Nanobody edits against YosR

The target is the SPBc2 prophage-derived thioredoxin-like protein YosR.

Target sequence: MKVQVLTTPGCSTCNTLEKMLEKLGIHYDLIDVTEEPEFLEKYPIFTAPGLVIDDKLEFVGIPKLVELEKKLSK

Starting nanobody binder, numbered sequentially rather than by an antibody scheme: QLQLVESGGGLVQAGGSLRLSCTASGSTNYMGWFRQGPGKEREFVAVIFFDRDSTYYVDSVKGRFTISRDNAKNTLYLQMNSLKSEDTAVYYCAANAPDGDDFWDYWGKGTRVTVSS

Predicted starting complex, target first:
Amino acid sequence: MKVQVLTTPGCSTCNTLEKMLEKLGIHYDLIDVTEEPEFLEKYPIFTAPGLVIDDKLEFVGIPKLVELEKKLSK
Amino acid sequence: QLQLVESGGGLVQAGGSLRLSCTASGSTNYMGWFRQGPGKEREFVAVIFFDRDSTYYVDSVKGRFTISRDNAKNTLYLQMNSLKSEDTAVYYCAANAPDGDDFWDYWGKGTRVTVSS
Repeated sequence: MKVQVLTTPGCSTCNTLEKMLEKLGIHYDLIDVTEEPEFLEKYPIFTAPGLVIDDKLEFVGIPKLVELEKKLSK
Repeated sequence: QLQLVESGGGLVQAGGSLRLSCTASGSTNYMGWFRQGPGKEREFVAVIFFDRDSTYYVDSVKGRFTISRDNAKNTLYLQMNSLKSEDTAVYYCAANAPDGDDFWDYWGKGTRVTVSS
């Protein structure tokens, strides 16, 4: 399972999502869109963070914990 | 906070050129252009990152469109050459807030571009 967090510098809500994933023991990669701008095209999202699971954008912003756990358990 | 005002839209024949402008009222780290064609979702067009002047374009406009800026005028440009009917859309200027939580915190009202055959 490939988990990627789309972020931008200084994003405090992105830090919140990172902490949630770390608490769940989930390995994830950080994608800074200012360094990898192709993600702005591939996932036309406007609100940070974005949570991409297996190349699909599953959540935008901070998901509810129960919804996050459900998605990650599949 | 930051306001974005686009201009330069209009009617142009296929193969023609048009330059869009967007004036920002405050600081930003990067700006870009989006567009929304008839019956379509808003889509990414191009971005420029101010700290290194690097750019990125959607494949469909690469080689035809050039994003640039005039830092002294706090103005973003989109030079559109070799225009096609599929470029018909409302074009939106967008920008981040330097300390914001979104990828695109500010949006202009849009400027309409119509490419006739």

All structures and binding outcomes here are computed predictions, not measurements.

1. Q: If Asp102Val were made in the binder's CDR3 loop, would binding suffer? A: Yes, predicted binding suffers. Asp102 rests against target Thr47, whereas the mutant has no reliable modelled placement. A branched, nonpolar side chain may fit this loop position poorly.

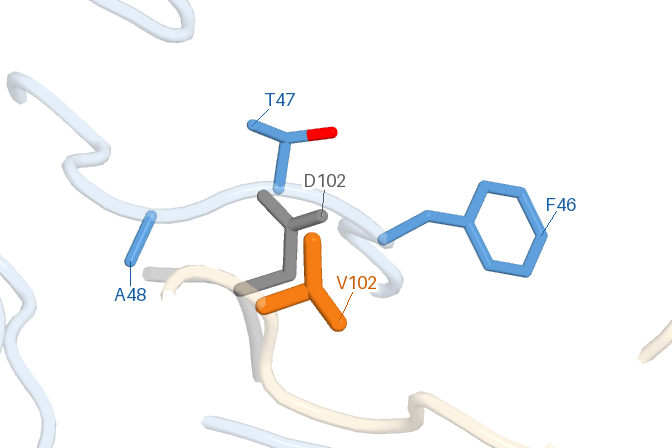
Asp102Val, with the old side chain gray, the new one orange, and target Phe46, Thr47 and Ala48 blue. These views use one predicted model apiece and draw its polar contacts as dashes; only those that persist from model to model count as bonds in the text.

2. Q: If we swap in Arg52Tyr in CDR2, does the binder hold on any differently? A: Yes, its predicted hold weakens. Arg52 hydrogen-bonds to the backbone of target Thr34, and with tyrosine the docking becomes uncertain. A rigid, neutral ring probably cannot stand in for a flexible, positive side chain.

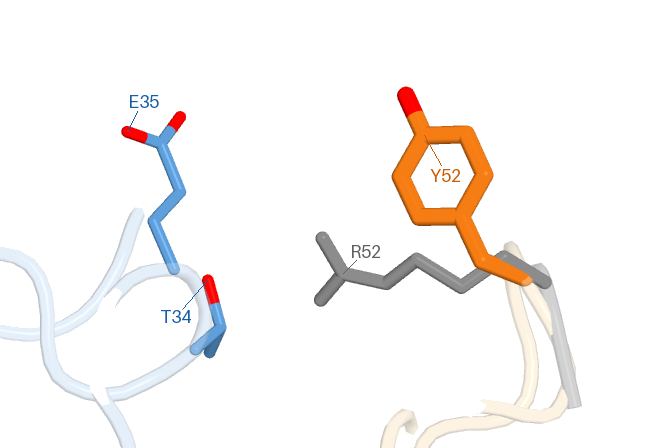
Arg52Tyr, overlaid on the earlier pose, beside target Thr34 and Glu35.

3. Q: So if I introduce Tyr56Gly+Asp101Phe, does binding go down? A: Yes, predicted binding drops sharply, and no convincing complex forms. Tyr56, just past CDR2, lies against target Pro37, Glu38 and Glu41 and hydrogen-bonds to Glu41. Asp101 in CDR3 hydrogen-bonds to target Ser12 and touches Thr13. Neither replacement can make side-chain hydrogen bonds, but their effects cannot be separated.

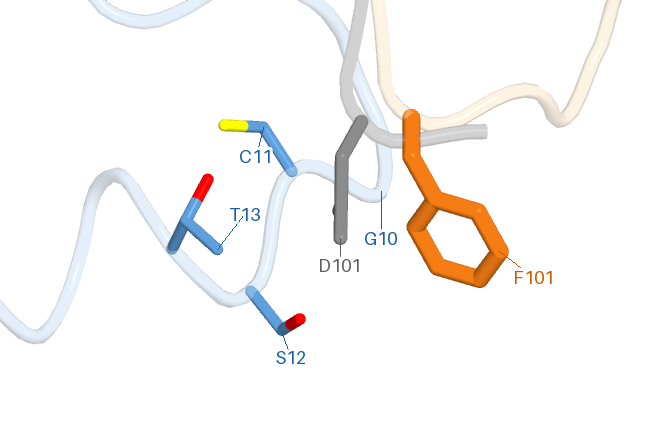
Asp101Phe beside target Gly10, Cys11, Ser12 and Thr13.

4. Q: If Phe49Val were made in CDR2, would binding suffer? A: Yes, it is predicted to suffer. The Phe49 ring covers target Thr34 and Pro37, where a loop meets a helix. The mutant cannot be placed with confidence, perhaps because valine is too short to span that surface.

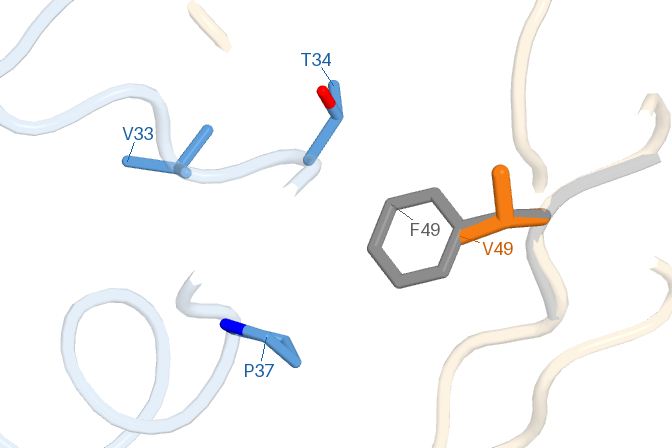
Phe49Val, overlaid on the earlier pose, beside target Val33, Thr34 and Pro37.

5. Q: If we swap in Phe49Leu+Trp104Phe, does the binder hold on any differently? A: Yes, it loses much of its predicted hold, and its position becomes unclear. Besides losing the ring at 49, it shrinks CDR3's Trp104, which meets target Phe46 through packing and a backbone hydrogen bond. Both replacements remain hydrophobic, suggesting that size or shape matters at one or both sites.

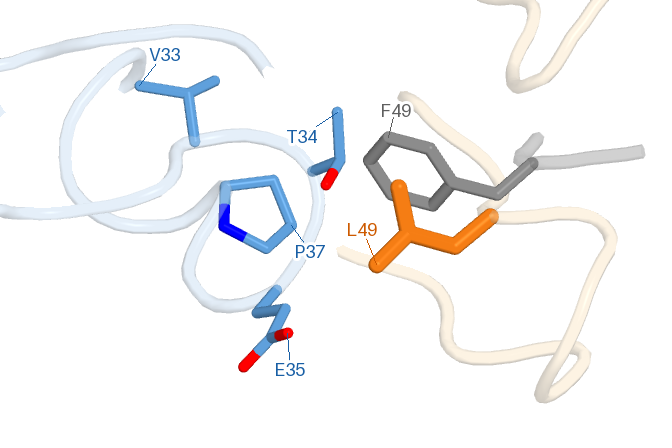
Phe49Leu beside target Val33, Thr34, Glu35 and Pro37.

6. Q: So if I introduce Tyr56Thr, does binding go down? A: Yes, computed binding drops, with no dependable docking. Threonine keeps a hydroxyl, but probably lacks the reach to bond with target Glu41 and the broad face that tyrosine lays along that helix.

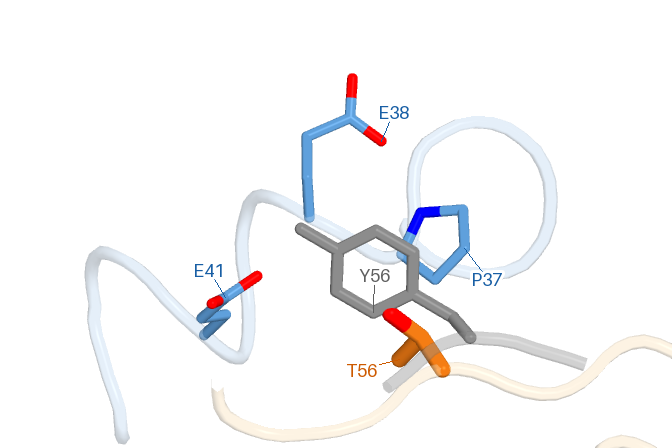
Tyr56Thr beside target Pro37, Glu38 and Glu41.

7. Q: If Asp101Asn were made, would binding suffer? A: No, predicted binding holds about steady. Asparagine keeps the hydrogen bonds to the side chain and backbone of target Ser12, so the negative charge seems dispensable. Its contact with target Thr13 lapses, as does binder Phe44's with target Leu40. The starting sequence remains the best design so far.

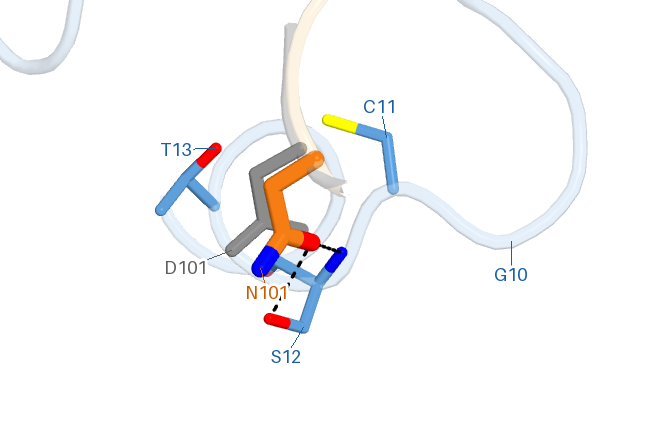
Asp101Asn beside target Gly10, Cys11, Ser12 and Thr13.

8. Q: If we swap in Asn96Lys near the start of CDR3, does the binder hold on any differently? A: Yes, it is predicted to hold on better. Asn96 has no consistent partner on the target, while lysine grazes target Thr8 and Pro9. Its extra reach may help, though such light contact is only a partial explanation. This mutant becomes the best design so far.

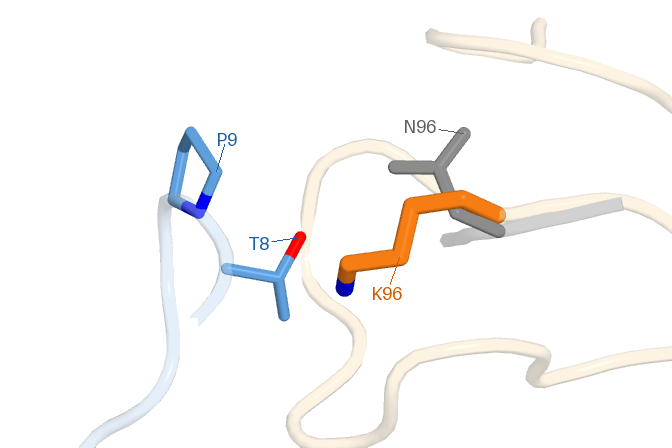
Asn96Lys beside target Thr8 and Pro9.

9. Q: So if I introduce Phe103Trp in CDR3, does binding go down? A: Yes, predicted binding drops. Phe103 nestles among target Leu6, Thr7, Thr8, Val33 and Ile45 through Ala48, with a backbone hydrogen bond to Phe46. Tryptophan keeps the packing, reaches target Pro49 and bonds to the Thr7 backbone. However, the Phe46 bond disappears, along with binder Tyr56's packing against target Glu41. The larger ring may shift the binder in its seat.

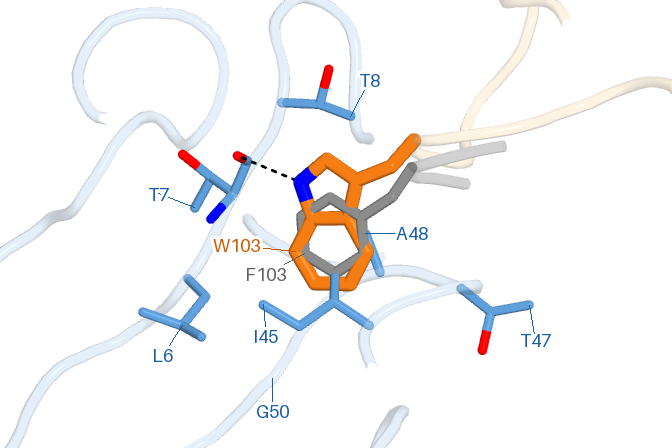
Phe103Trp among target Leu6, Thr7, Thr8, Ile45, Thr47, Ala48 and Gly50.

10. Q: If Phe49Tyr+Tyr56Ile were made, would binding suffer? A: Yes, predicted binding suffers badly, leaving no trustworthy arrangement. Both original rings touch target Pro37. One edit adds a hydroxyl that may be hard to accommodate, and the other removes a ring and its bond to target Glu41. Either could be responsible.

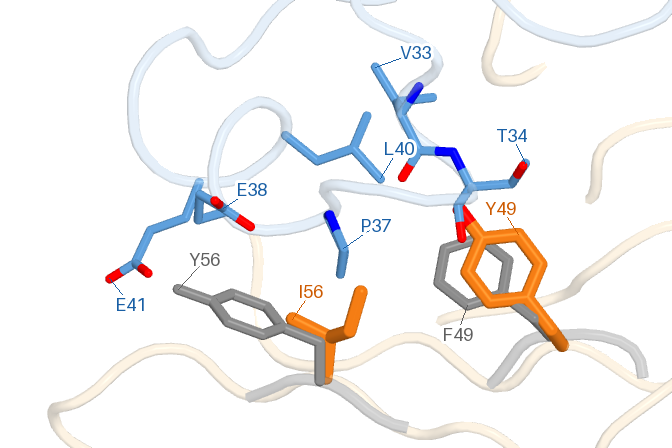
Phe49Tyr+Tyr56Ile, overlaid on the earlier pose, near target Thr34, Pro37, Glu38 and Glu41.

11. Q: If we swap in Pro98Leu in CDR3, does the binder hold on any differently? A: Yes, its modelled hold improves. Neither residue makes lasting contact with the target, so the effect appears indirect. Binder Lys96 gains a hydrogen bond to the backbone of target Pro9, while binder Arg42 leaves target Phe46. Removing proline's backbone constraint may let the loop settle more favorably. The edit is carried forward with Asn96Lys.

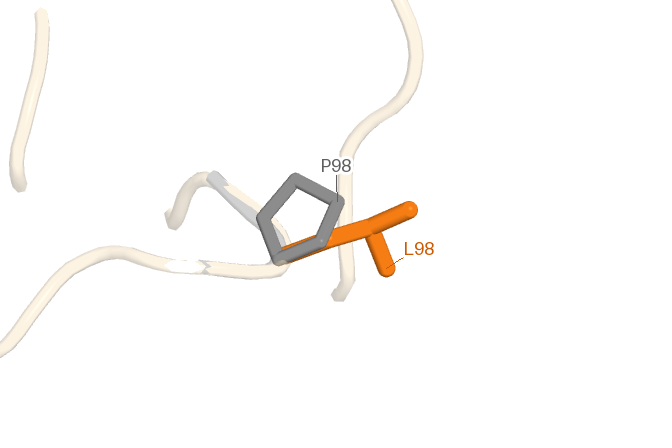
Pro98Leu, with no target residue near enough to draw.

12. Q: So if I introduce Phe103His, does binding go down? A: Yes, predicted binding falls steeply, and no clear binding mode remains. Phenylalanine fills a site that includes target Leu6, Val33, Leu40 and Ile45. The smaller, more polar histidine is probably a poor match for those hydrophobic neighbors.

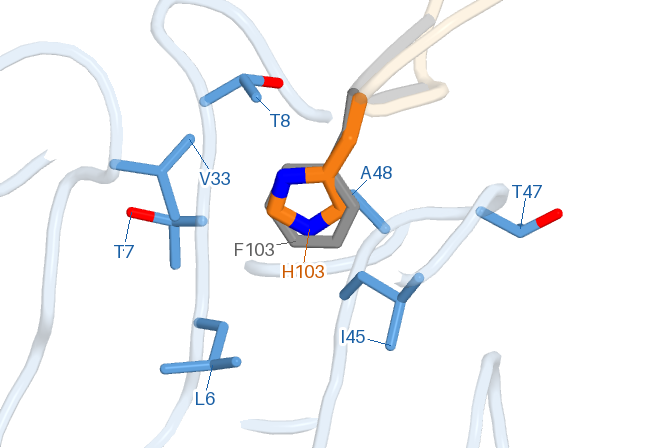
Phe103His among target Leu6, Thr7, Thr8, Val33, Ile45, Thr47 and Ala48.

13. Q: If Lys96Gln were made, would binding suffer? A: Yes, it is predicted to suffer greatly. Lysine lies along target Thr8 and bonds to the Pro9 backbone, while glutamine bonds to Thr8 instead. Hydrogen bonds from binder Tyr30 to target Thr8 and from binder Asp101 to the target Ser12 backbone also vanish. Since asparagine also does worse here, lysine's length or charge seems important.

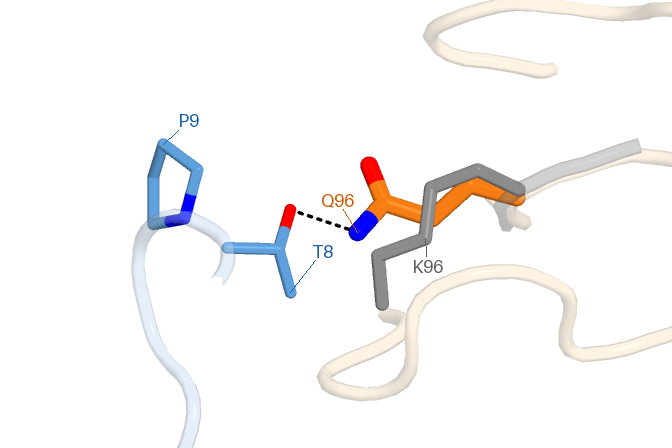
Lys96Gln beside target Thr8 and Pro9.

14. Q: If we swap in Tyr56Ile alone, does the binder hold on any differently? A: Yes, its predicted hold is far weaker and its placement doubtful. As with threonine, a short, branched side chain apparently cannot replace tyrosine's packing along target Pro37, Glu38 and Glu41 or its hydrogen bond. This edit could account for mutant 10, leaving the effect of Phe49Tyr unknown.

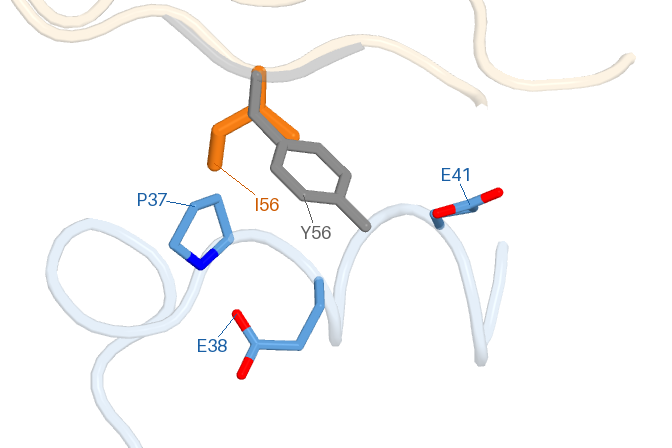
Tyr56Ile, overlaid on the earlier pose, beside target Pro37, Glu38 and Glu41.

15. Q: So if I introduce Phe49Val+Arg52Asn, does binding go down? A: Yes, computed binding drops a long way, with no settled complex. Both original residues press against target Thr34, and Arg52 also bonds to its backbone. Shortening both may release that loop. Phe49Val was tried alone only in an earlier design, so asparagine's share is uncertain.

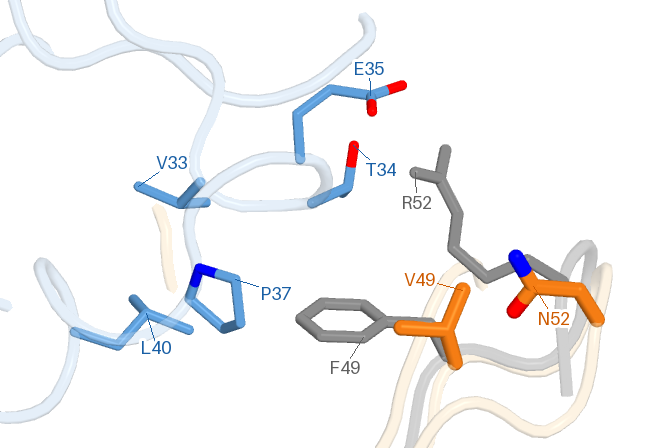
Phe49Val+Arg52Asn, overlaid on the earlier pose, near target Val33, Thr34, Glu35 and Pro37.

16. Q: If Asp102Gly were made, would binding suffer? A: Yes, predicted binding suffers. Asp102 now both touches target Thr47 and bonds to the Ala48 backbone, whereas glycine only skims the area. Binder Lys96 loses its bond to target Pro9, and binder Asp101 its bond to the target Ser12 side chain. Although binder Phe49 gains target Leu40, the losses suggest that aspartate helps brace CDR3.

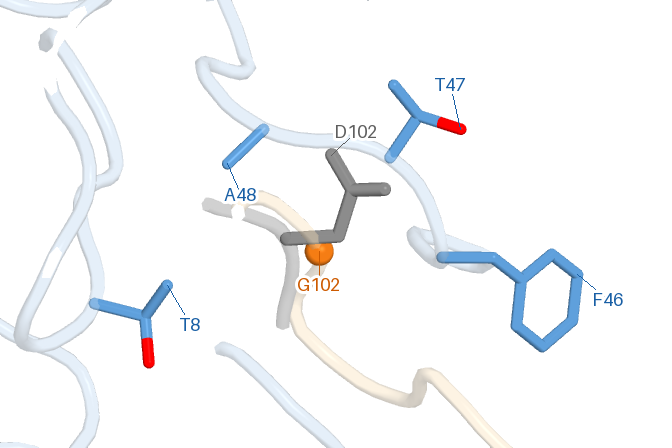
Asp102Gly beside target Thr8, Phe46, Thr47 and Ala48.

17. Q: If we swap in Asn29Trp+Arg52Lys, does the binder hold on any differently? A: Yes, it is expected to hold on better. In CDR1, Asn29 only brushes target Pro9, while tryptophan sits against it, a common pairing of rings. Lys52 trades arginine's contacts with target Thr34 for a salt bridge to Glu35. Binder Val47 and Phe49 also gain target Leu40 and Val33, respectively. Neither edit can be credited alone, and both join the best design so far.

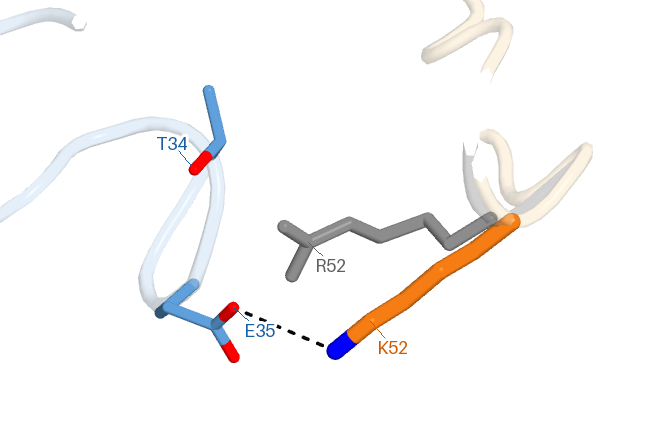
Arg52Lys beside target Thr34 and Glu35.

18. Q: So if I introduce Phe49Ile, does binding go down? A: Yes, predicted binding drops heavily. Phenylalanine spans target Val33, Thr34 and Pro37, but isoleucine keeps only Pro37. The binder also loses Lys52's salt bridge, Tyr30's bond to target Thr8 and Val47's contact with target Leu40, though its Trp29 gains target Thr34. The flat ring seems to support the surrounding interface.

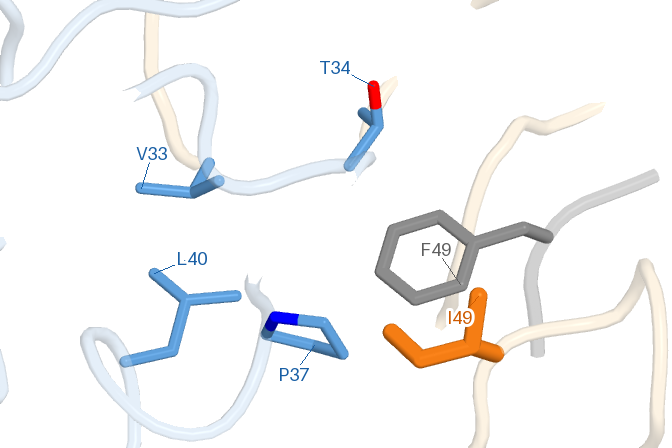
Phe49Ile beside target Val33, Thr34, Pro37 and Leu40.

The best design overall is mutant 17, carrying Asn29Trp+Arg52Lys+Asn96Lys+Pro98Leu. It is predicted to bind far better than the start, with a confidently modelled interface.

Final sequence: QLQLVESGGGLVQAGGSLRLSCTASGSTWYMGWFRQGPGKEREFVAVIFFDKDSTYYVDSVKGRFTISRDNAKNTLYLQMNSLKSEDTAVYYCAAKALDGDDFWDYWGKGTRVTVSS

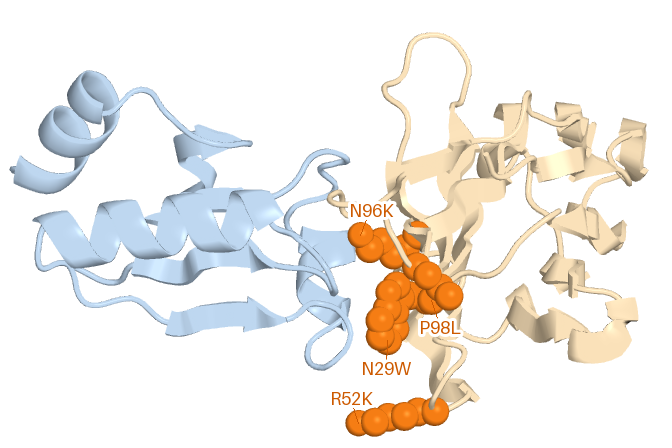
The final complex, with the target pale blue, the binder pale orange, and side chains that differ from the start as orange spheres.

The predictions favor a binder built around aromatic side chains. Its Phe103 fills the site lined by target Leu6, Val33 and Ile45, its Phe49 covers target Val33, Thr34 and Pro37, and its Tyr56 follows the target helix to Glu41. Binder Phe34, Trp104 and Trp107 surround target Phe46, although none is tested alone.

Around that core, they favor lysine at binder position 96 reaching target Pro9, aspartate at 102 bonding to target Ala48, and aspartate or asparagine at 101 for target Ser12. Leucine is preferred to proline at 98. Tryptophan at 29 and lysine at 52 are favored as a pair, facing target Pro9 and Glu35.

They disfavor aliphatic replacements at binder position 49, smaller side chains at 56, tryptophan or histidine at 103, valine or glycine at 102, neutral amides at 96 and tyrosine at 52.